Researcher: The target is a Mycobacteriales protein annotated as polyketide cyclase / dehydrase and lipid transport, and the starting design is a 75-residue minibinder.

Target sequence: MTQTVTVSRHVRCPLEESSNFVTDPHQLIPQVSTFSRCRFVKSRADGELWDVYMDGGTIQLGGRVLIAPPRGSLLKWRSVQGTRHSFTALVEPDGDGSRLTLSLTFSTKGLGLARLSEWIGRGLVNRNLEAAAEEIRHHLEFER

Starting design: DEDDIELAFVVKLLENGEFFIQIFPAGEDPFSKDSLRFYAHNKKGLKELKKLIKESTKNPKTLKNLDKAFGKVLN

Modelled complex:
């Protein structure tokens, strides 16, 4: 089963400033408290390898990802090891500010773990993305 | 609600006292693209994950594999 969780926020910050922050994983990732154990591993020609984790209290869901070089106002990563998933952070124009959209797609294909998959989607990913979007919005509006 | 296929588990105690857990289709590479990876901060977290898995499958072979792999580190 493949699930996608998407959250969106208007941000009272001009597009360029929002984009510069969001597309740099070295700025973005430390600002998001739910990614507290995430760390840079190394650079490659096709992007950066990172260990990423999503906090669920006593349990974390995690793995290694390749974060692609930024393209416009888009940050994107794909799993290379561990839990199969992809993530995007996109910034677009929105009135006199910007609109932040965070999306995470994950798959439990072939595992059939319905309750665990539900816990990941509703009990982990949705809450973590909502918190992350709010933390990013707060940073861009009040801490820049 | 897919086929309830047989799953296998790797569970290891790490040097920092946390637990590493990999869930994958039985007979496949534990680190395949179809795997799930968890970390548990302590035995409580490991027991919570075991319970979630146990409640997610009816496959008797998966349940046997679960008890064996988690039992090795939970005593």
């Amino acid at each position: 089963m493949t699930q996608t969780v998407t959250v969106s926020r208007h941000v009272r910050c001009p597009l360029e400033e929002s984009s510069n922050f969001v597309t740099d994983p070295h700025q973005l990732i430390p600002q998001v408290s739910t990614f507290s154990r995430c760390r840079f591993v190394k650079s490659r020609a096709d992007g950066e390898l990172w260990d990423v984790y999503m906090d669920g209290g006593t349990i974390q869901l995690g793995g290694r990802v390749l974060i692609a070089p930024p393209r416009g106002s888009l940050l994107k990563w794909r799993s290379v090891q561990g839990t199969r998933h992809s993530f995007t952070a996109l910034v677009e124009p929105d009135g006199d500010g910007s609109r932040l959209t965070l999306s995470l797609t994950f798959s439990t294909k072939g595992l059939g773990l319905a309750r665990l998959s539900e816990w990941i989607g509703r009990g982990l990913v949705n809450r973590n993305l909502e918190a992350a979007a709010e933390e990013i919005r707060h940073h861009l509006e009040f801490e820049r | 609600d897919e086929d309830d296929i047989e799953l296998a588990f790797v569970v290891k105690l790490l040097e920092n006292g946390e637990f590493f857990i990999q869930i994958f289709p039985a007979g496949e590479d534990p680190f395949s693209k179809d795997s799930l990876r968890f970390y548990a901060h302590n035995k409580k977290g490991l027991k919570e994950l075991k319970k979630l898995i146990k409640e997610s499958t009816k496959n008797p072979k998966t349940l046997k594999n679960l008890d064996k792999a988690f039992g090795k580190v939970l005593n």

How does the binder sit?

Modeller: All the structures and binding changes here are computed, not measured. The binder's third strand pairs with a target strand, through backbone hydrogen bonds from binder Arg37, Tyr39 and the nearby His41 to target Gly62, Gln60 and Thr58. Binder Phe38 rests against target Ile59 and Leu61, while binder Leu7, Pro25 and Leu36 gather around target Leu111. Binder Leu52 meets the target helix at Leu116 and Trp119, and binder Glu18 and Asp34 form salt bridges with the target's own Arg37 and Arg84.

Researcher: Is F24Q+G45I a gain, a loss or neutral for binding?

Modeller: The prediction is neutral. Binder position 24, on the second strand, only grazes target Leu111 either way. In the binder helix, Ile45 leans on target Thr58, which glycine hardly reached, but binder Arg37 loses its contacts with target Gly82 and Thr83. These shifts may cancel, and the starting design stays.

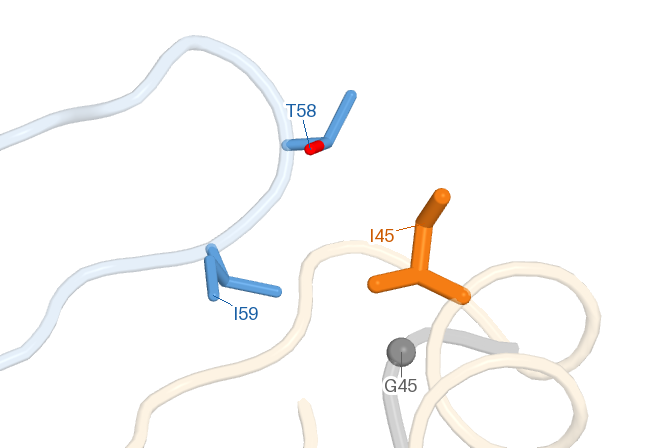
G45I beside target Thr58 and Ile59, with the old side chain gray, the new one orange and target residues blue. Only one of the repeated predictions is pictured each time, with dashes for its possible hydrogen bonds; the text follows the consensus of the predictions, so the two can differ.

Researcher: I only have budget for variants that improve binding. Does N16D+F38Q qualify?

Modeller: It doesn't; predicted binding goes down, and the binder cannot be placed reliably. Its loop residue Asn16 had no stable contact, whereas Phe38 lay against target Ile59 and Leu61. A polar amide on that greasy surface is the likelier cause.

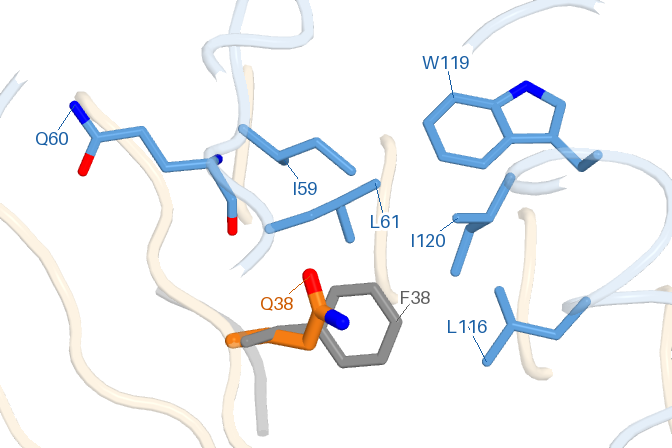
F38Q among target Ile59, Leu61, Leu116, Trp119 and Ile120.

Researcher: Following D1N+F38S, how does the binder compare with the best design so far?

Modeller: It is predicted to bind far worse, again without a dependable pose. The binder's terminal Asp1 only brushed target Ala114. Small, polar serine cannot cover what binder Phe38 covered, so suspicion falls there, though neither trial isolates that position.

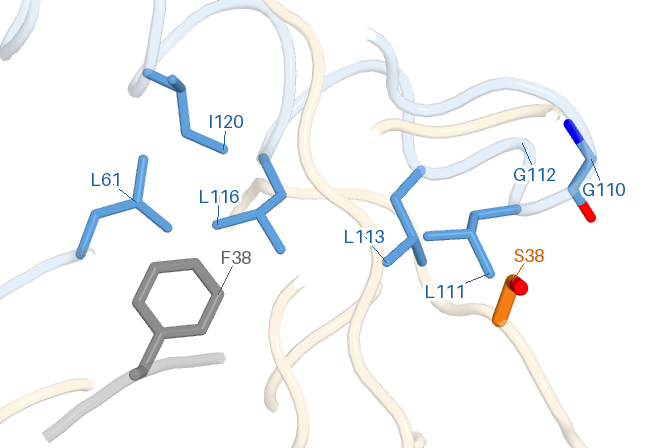
F38S laid onto the earlier design's pose, near target Leu61, Leu111, Leu113 and Leu116.

Researcher: How would you label A40L: gain, loss or neutral?

Modeller: Neutral in the prediction. Ala40, on the binder's third strand, skims target Thr58 and Ile59. Leucine settles against Ile59, but the added contact brings no clear benefit.

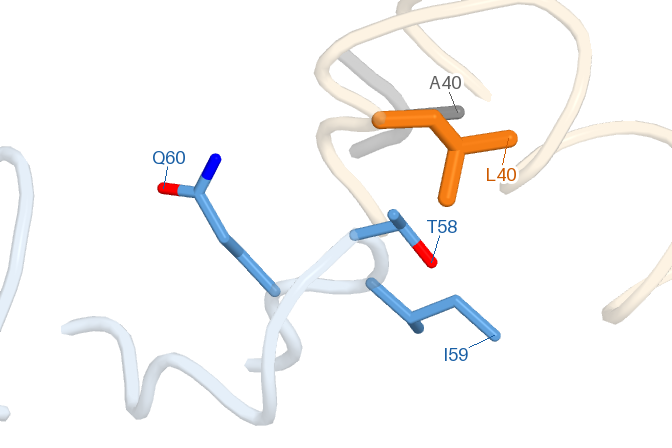
A40L beside target Thr58, Ile59 and Gln60.

Researcher: Does A40G earn a place in my budget?

Modeller: It doesn't; computed binding is flat. Glycine skims target Thr58 and Ile59 as alanine did. With both leucine and glycine tolerated, this side chain seems to contribute little.

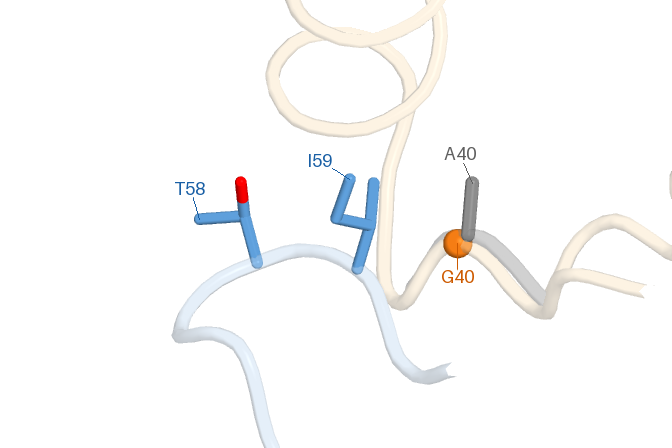
A40G beside target Thr58 and Ile59.

Researcher: How does the binder compare after R37Q?

Modeller: It is predicted to bind far better, and becomes the best design so far. On the third strand, glutamine keeps arginine's hydrogen bonds with target Gly62 and Thr83 and its contact with Gly82, and adds a hydrogen bond to target Tyr53. Binder Phe31 and Lys33 also settle against target Gln81 and Arg84. A shorter, neutral amide plausibly fits this polar site without the cost of partly burying a charge.

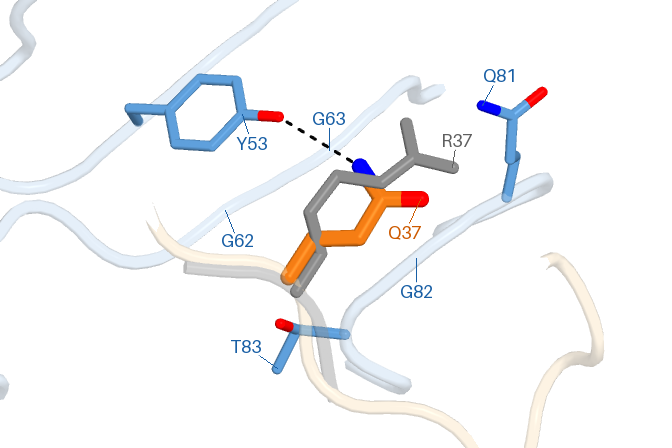
R37Q among target Tyr53, Gly62, Gln81, Gly82 and Thr83.

Researcher: Gain, loss or neutral for Q37T on that design?

Modeller: A large predicted loss. Threonine keeps the contacts with target Gly82 and Thr83, but loses the hydrogen bonds to Tyr53 and Gly62. It is probably too short to reach the tyrosine.

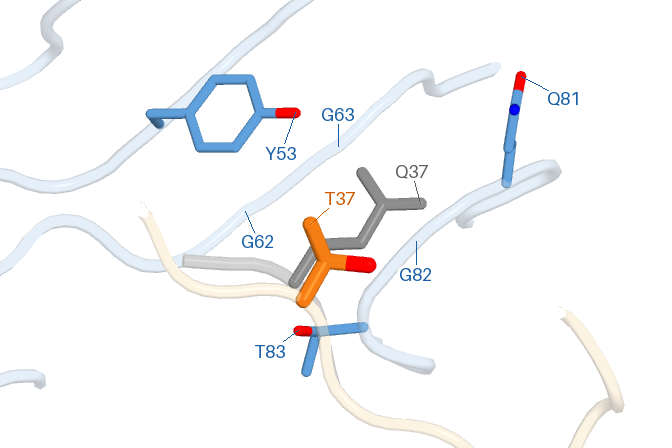
Q37T among target Tyr53, Gly62, Gly82 and Thr83.

Researcher: Does E18Y+L36V qualify as an improvement?

Modeller: It doesn't; modelled binding falls sharply. Tyrosine on the binder's second strand gives up Glu18's salt bridge with target Arg37. On the third strand, valine still touches target Thr83 and Leu111, but lacks leucine's reach to Leu61 and Thr108. Binder Gln37 also loses its bond to target Tyr53. Either substitution could be responsible.

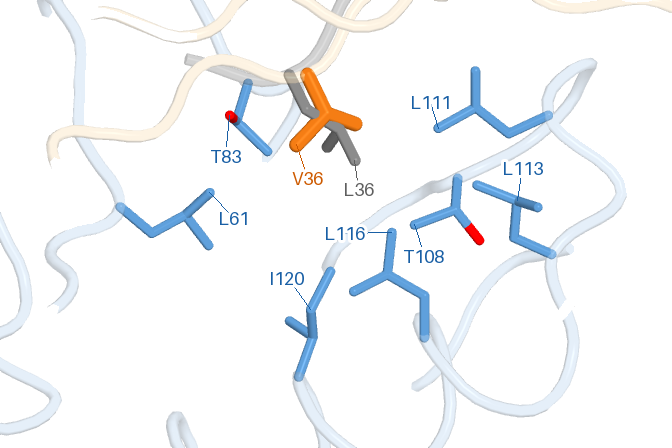
L36V among target Leu61, Thr83, Thr108 and Leu111.

Researcher: Where does F38L stand against the best design so far?

Modeller: It is expected to bind far worse. Here binder Phe38 spans target Ile59, Leu61 and Leu116, while leucine retains only Leu61. The hydrogen bond to target Tyr53 and the salt bridge with target Arg84 go too. Hydrophobicity alone appears insufficient, and the ring's breadth probably matters.

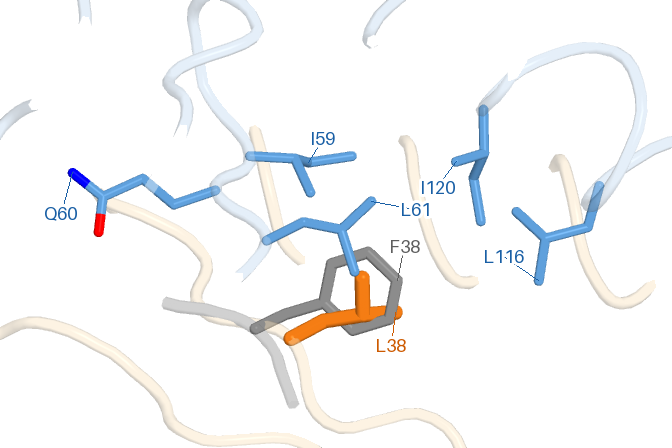
F38L among target Ile59, Leu61, Leu116 and Ile120.

Researcher: Which label fits Q37M+F38L?

Modeller: Loss, by prediction. Methionine keeps the backbone pairing with target Gly62 and lies against Gln81 and Gly82, but lacks glutamine's bonds to Tyr53 and Thr83. Binder Leu38 reaches target Ile59 and Leu61, still missing Leu116. The drop is milder than with F38L alone, so the neighbouring positions may influence each other.

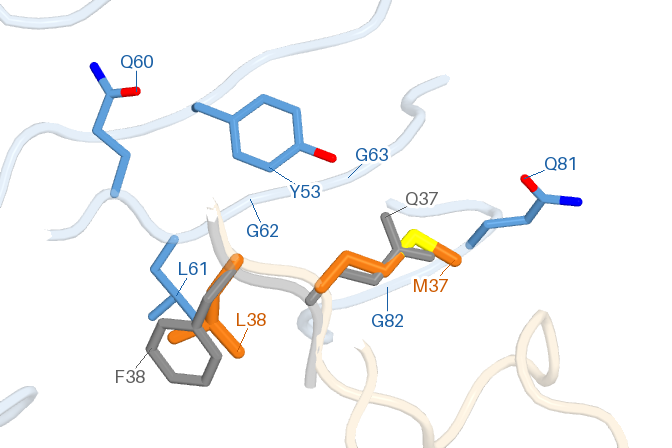
Q37M+F38L near target Tyr53, Leu61, Gly62, Gln81 and Gly82.

Researcher: Would I5E+Q37E make my budget?

Modeller: No; predicted binding goes down. The binder's loop residue Ile5 rested on target Gly110 and Leu111, whereas glutamate merely grazes Gly110. Binder Glu37 keeps the bond to target Tyr53 but loses the backbone pairing with Gly62. Either new charge could be unwelcome.

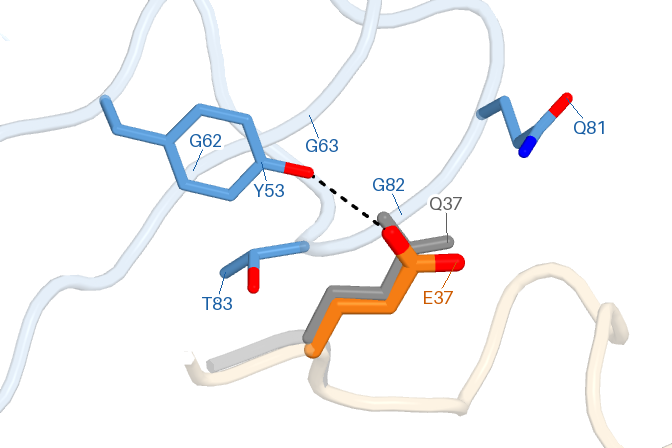
Q37E among target Tyr53, Gly62, Gly82 and Thr83.

Researcher: How does L7I+A40H compare with the best design so far?

Modeller: It is computed to bind far worse, and its pose is too uncertain to show new contacts. Leu7, on the binder's first strand, lay against target Leu111 and Leu113, while binder Ala40 only skimmed target Thr58 and Ile59. Isoleucine branches closer to the backbone and may fit poorly, or histidine's polar ring may be unwelcome where leucine was tolerated. This trial cannot separate the two.

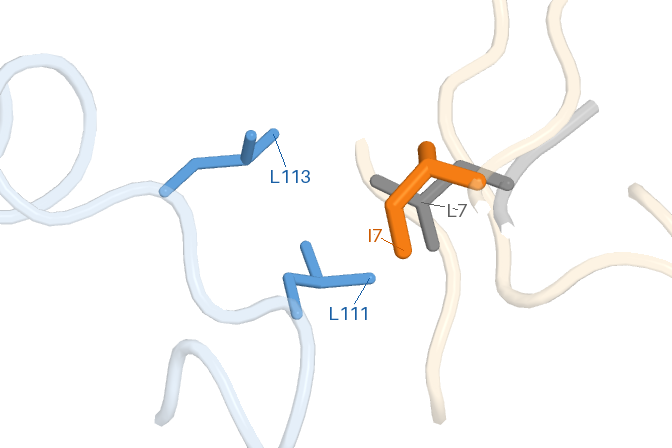
L7I beside target Leu111 and Leu113.

Researcher: Is Q37E+G45A a gain, a loss or neutral?

Modeller: A predicted loss. Binder Glu37 bonds to target Tyr53, Gln81 and Gly62, but no longer to Thr83. In the binder helix, Ala45 gains contact with target Thr58 as binder Glu48 loses its hydrogen bond there. Both Glu37 variants suggest that reaching Tyr53 is not enough and neutrality may matter, though each carries another substitution.

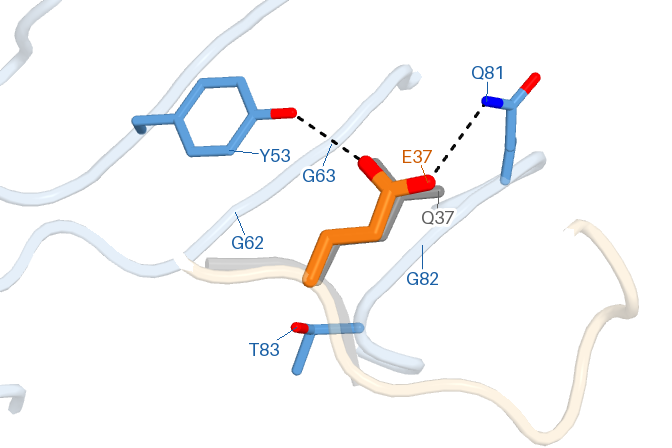
Q37E among target Tyr53, Gly62, Gln81, Gly82 and Thr83.

Researcher: Does F31Q qualify for my budget?

Modeller: It doesn't; expected binding is about level. In this binder loop, glutamine rests against target Gln81 just as phenylalanine did, so the contact apparently needs no aromatic ring. Phe31 stays.

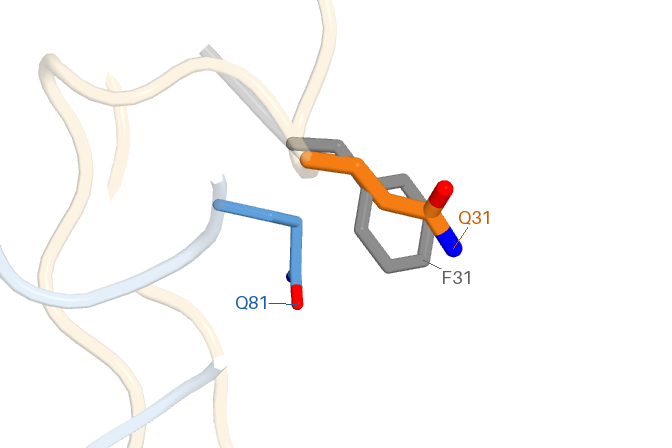
F31Q beside target Gln81.

Researcher: Following S32K+K50L, how does the binder compare?

Modeller: It is predicted to bind better, and both substitutions join R37Q in the best design so far. The binder's loop residue Ser32 brushed target Gly82, while lysine there holds no lasting contact. Position 50, in the binder helix, has none before or after. Elsewhere, binder Ile23 comes to rest on target Leu113, and binder Lys33 stops leaning on target Arg84. The contacts don't clearly explain the gain, which may be indirect.

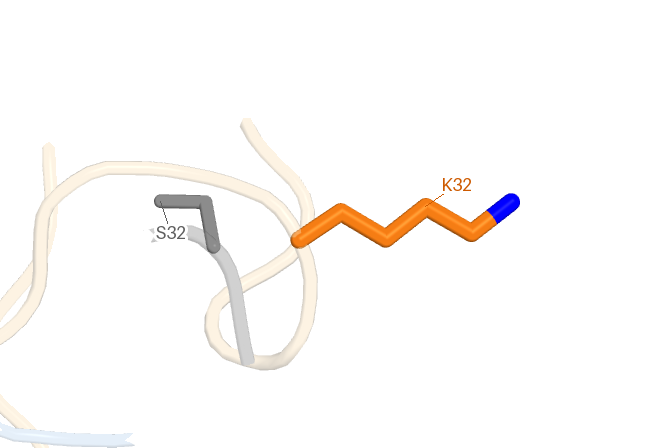
S32K, with no target residue close enough to be drawn.

Researcher: How would you label L36V+Y39F on that design?

Modeller: A large modelled loss. Binder Leu36 now touches target Thr83, Thr108, Leu111 and Ile120, and valine misses Thr108 and Ile120. Further along the strand, Phe39 keeps tyrosine's contacts with target Arg37 and Tyr53 and its backbone bond to Gln60, and also leans on Gln60. Both variants with L36V fall steeply, which points to the shorter side chain, although the lost tyrosine hydroxyl could contribute.

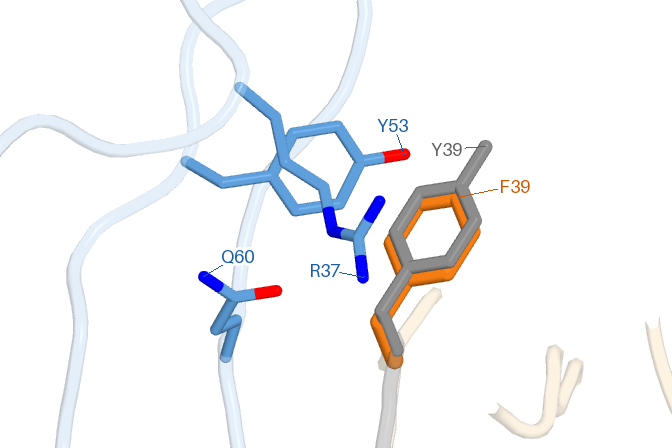
Y39F beside target Arg37, Tyr53 and Gln60.

Researcher: Would S35T+H41L make my budget?

Modeller: It would; predicted binding goes up, making this the best design so far. Both positions lie in binder loops flanking the third strand. Thr35, like serine, only grazes target Gly82, Thr83 and Arg84. Binder Leu41 keeps histidine's backbone bond and packing with target Thr58, but gives up its contacts with Gln60. No new contact accounts for the gain, and neither substitution can be credited alone.

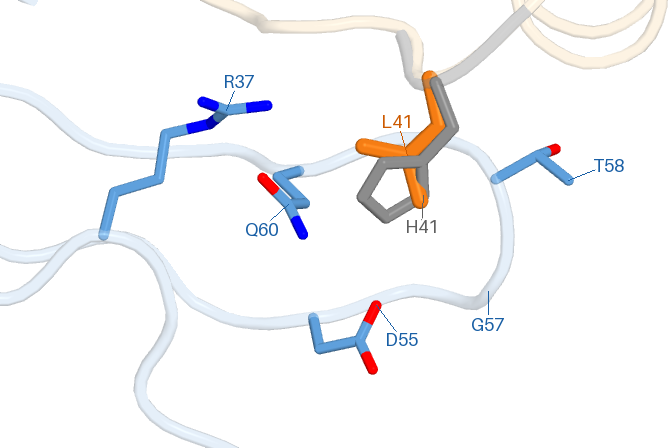
H41L near target Arg37, Asp55, Gly57, Thr58 and Gln60.

Researcher: Which design is best overall?

Modeller: The one carrying S32K+S35T+R37Q+H41L+K50L. It is predicted to bind far better than the starting design, and its interface is modelled with confidence.

Final design: DEDDIELAFVVKLLENGEFFIQIFPAGEDPFKKDTLQFYALNKKGLKELLKLIKESTKNPKTLKNLDKAFGKVLN

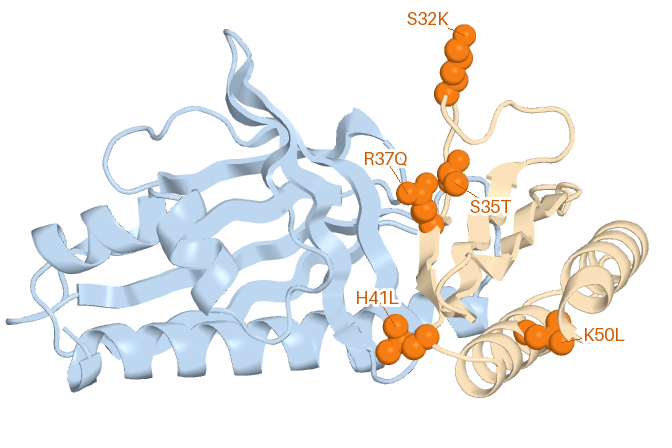
The whole final complex, with the target pale blue, the binder pale orange and the side chains that differ from the start as orange spheres.

Researcher: So what does this target want from a binder?

Modeller: The predictions favor a strand paired with the target backbone at Thr58, Gln60 and Gly62, with binder positions 36 to 38 carrying the interface. Position 37 does best with glutamine, a neutral amide long enough to bond to target Tyr53 while keeping hold of Gly62 and Thr83. Position 38 favors phenylalanine's broad ring over target Ile59 and Leu61, and position 36 appears to need leucine's reach toward target Thr108.

Around that core, the best design keeps binder Tyr39 against target Tyr53, hydrophobic side chains on target Leu111, Leu113, Leu116 and Trp119, and acidic ones opposite target Arg37, Arg84 and Arg115, though no trial isolates their worth. Binder positions 31 and 40 tolerate some change.

The predictions argue against arginine or threonine at binder position 37 and leucine at 38. Less directly, since they come with other substitutions, they disfavor glutamate at 37, polar residues at 38, valine at 36, and the pairing of isoleucine at 7 with histidine at 40.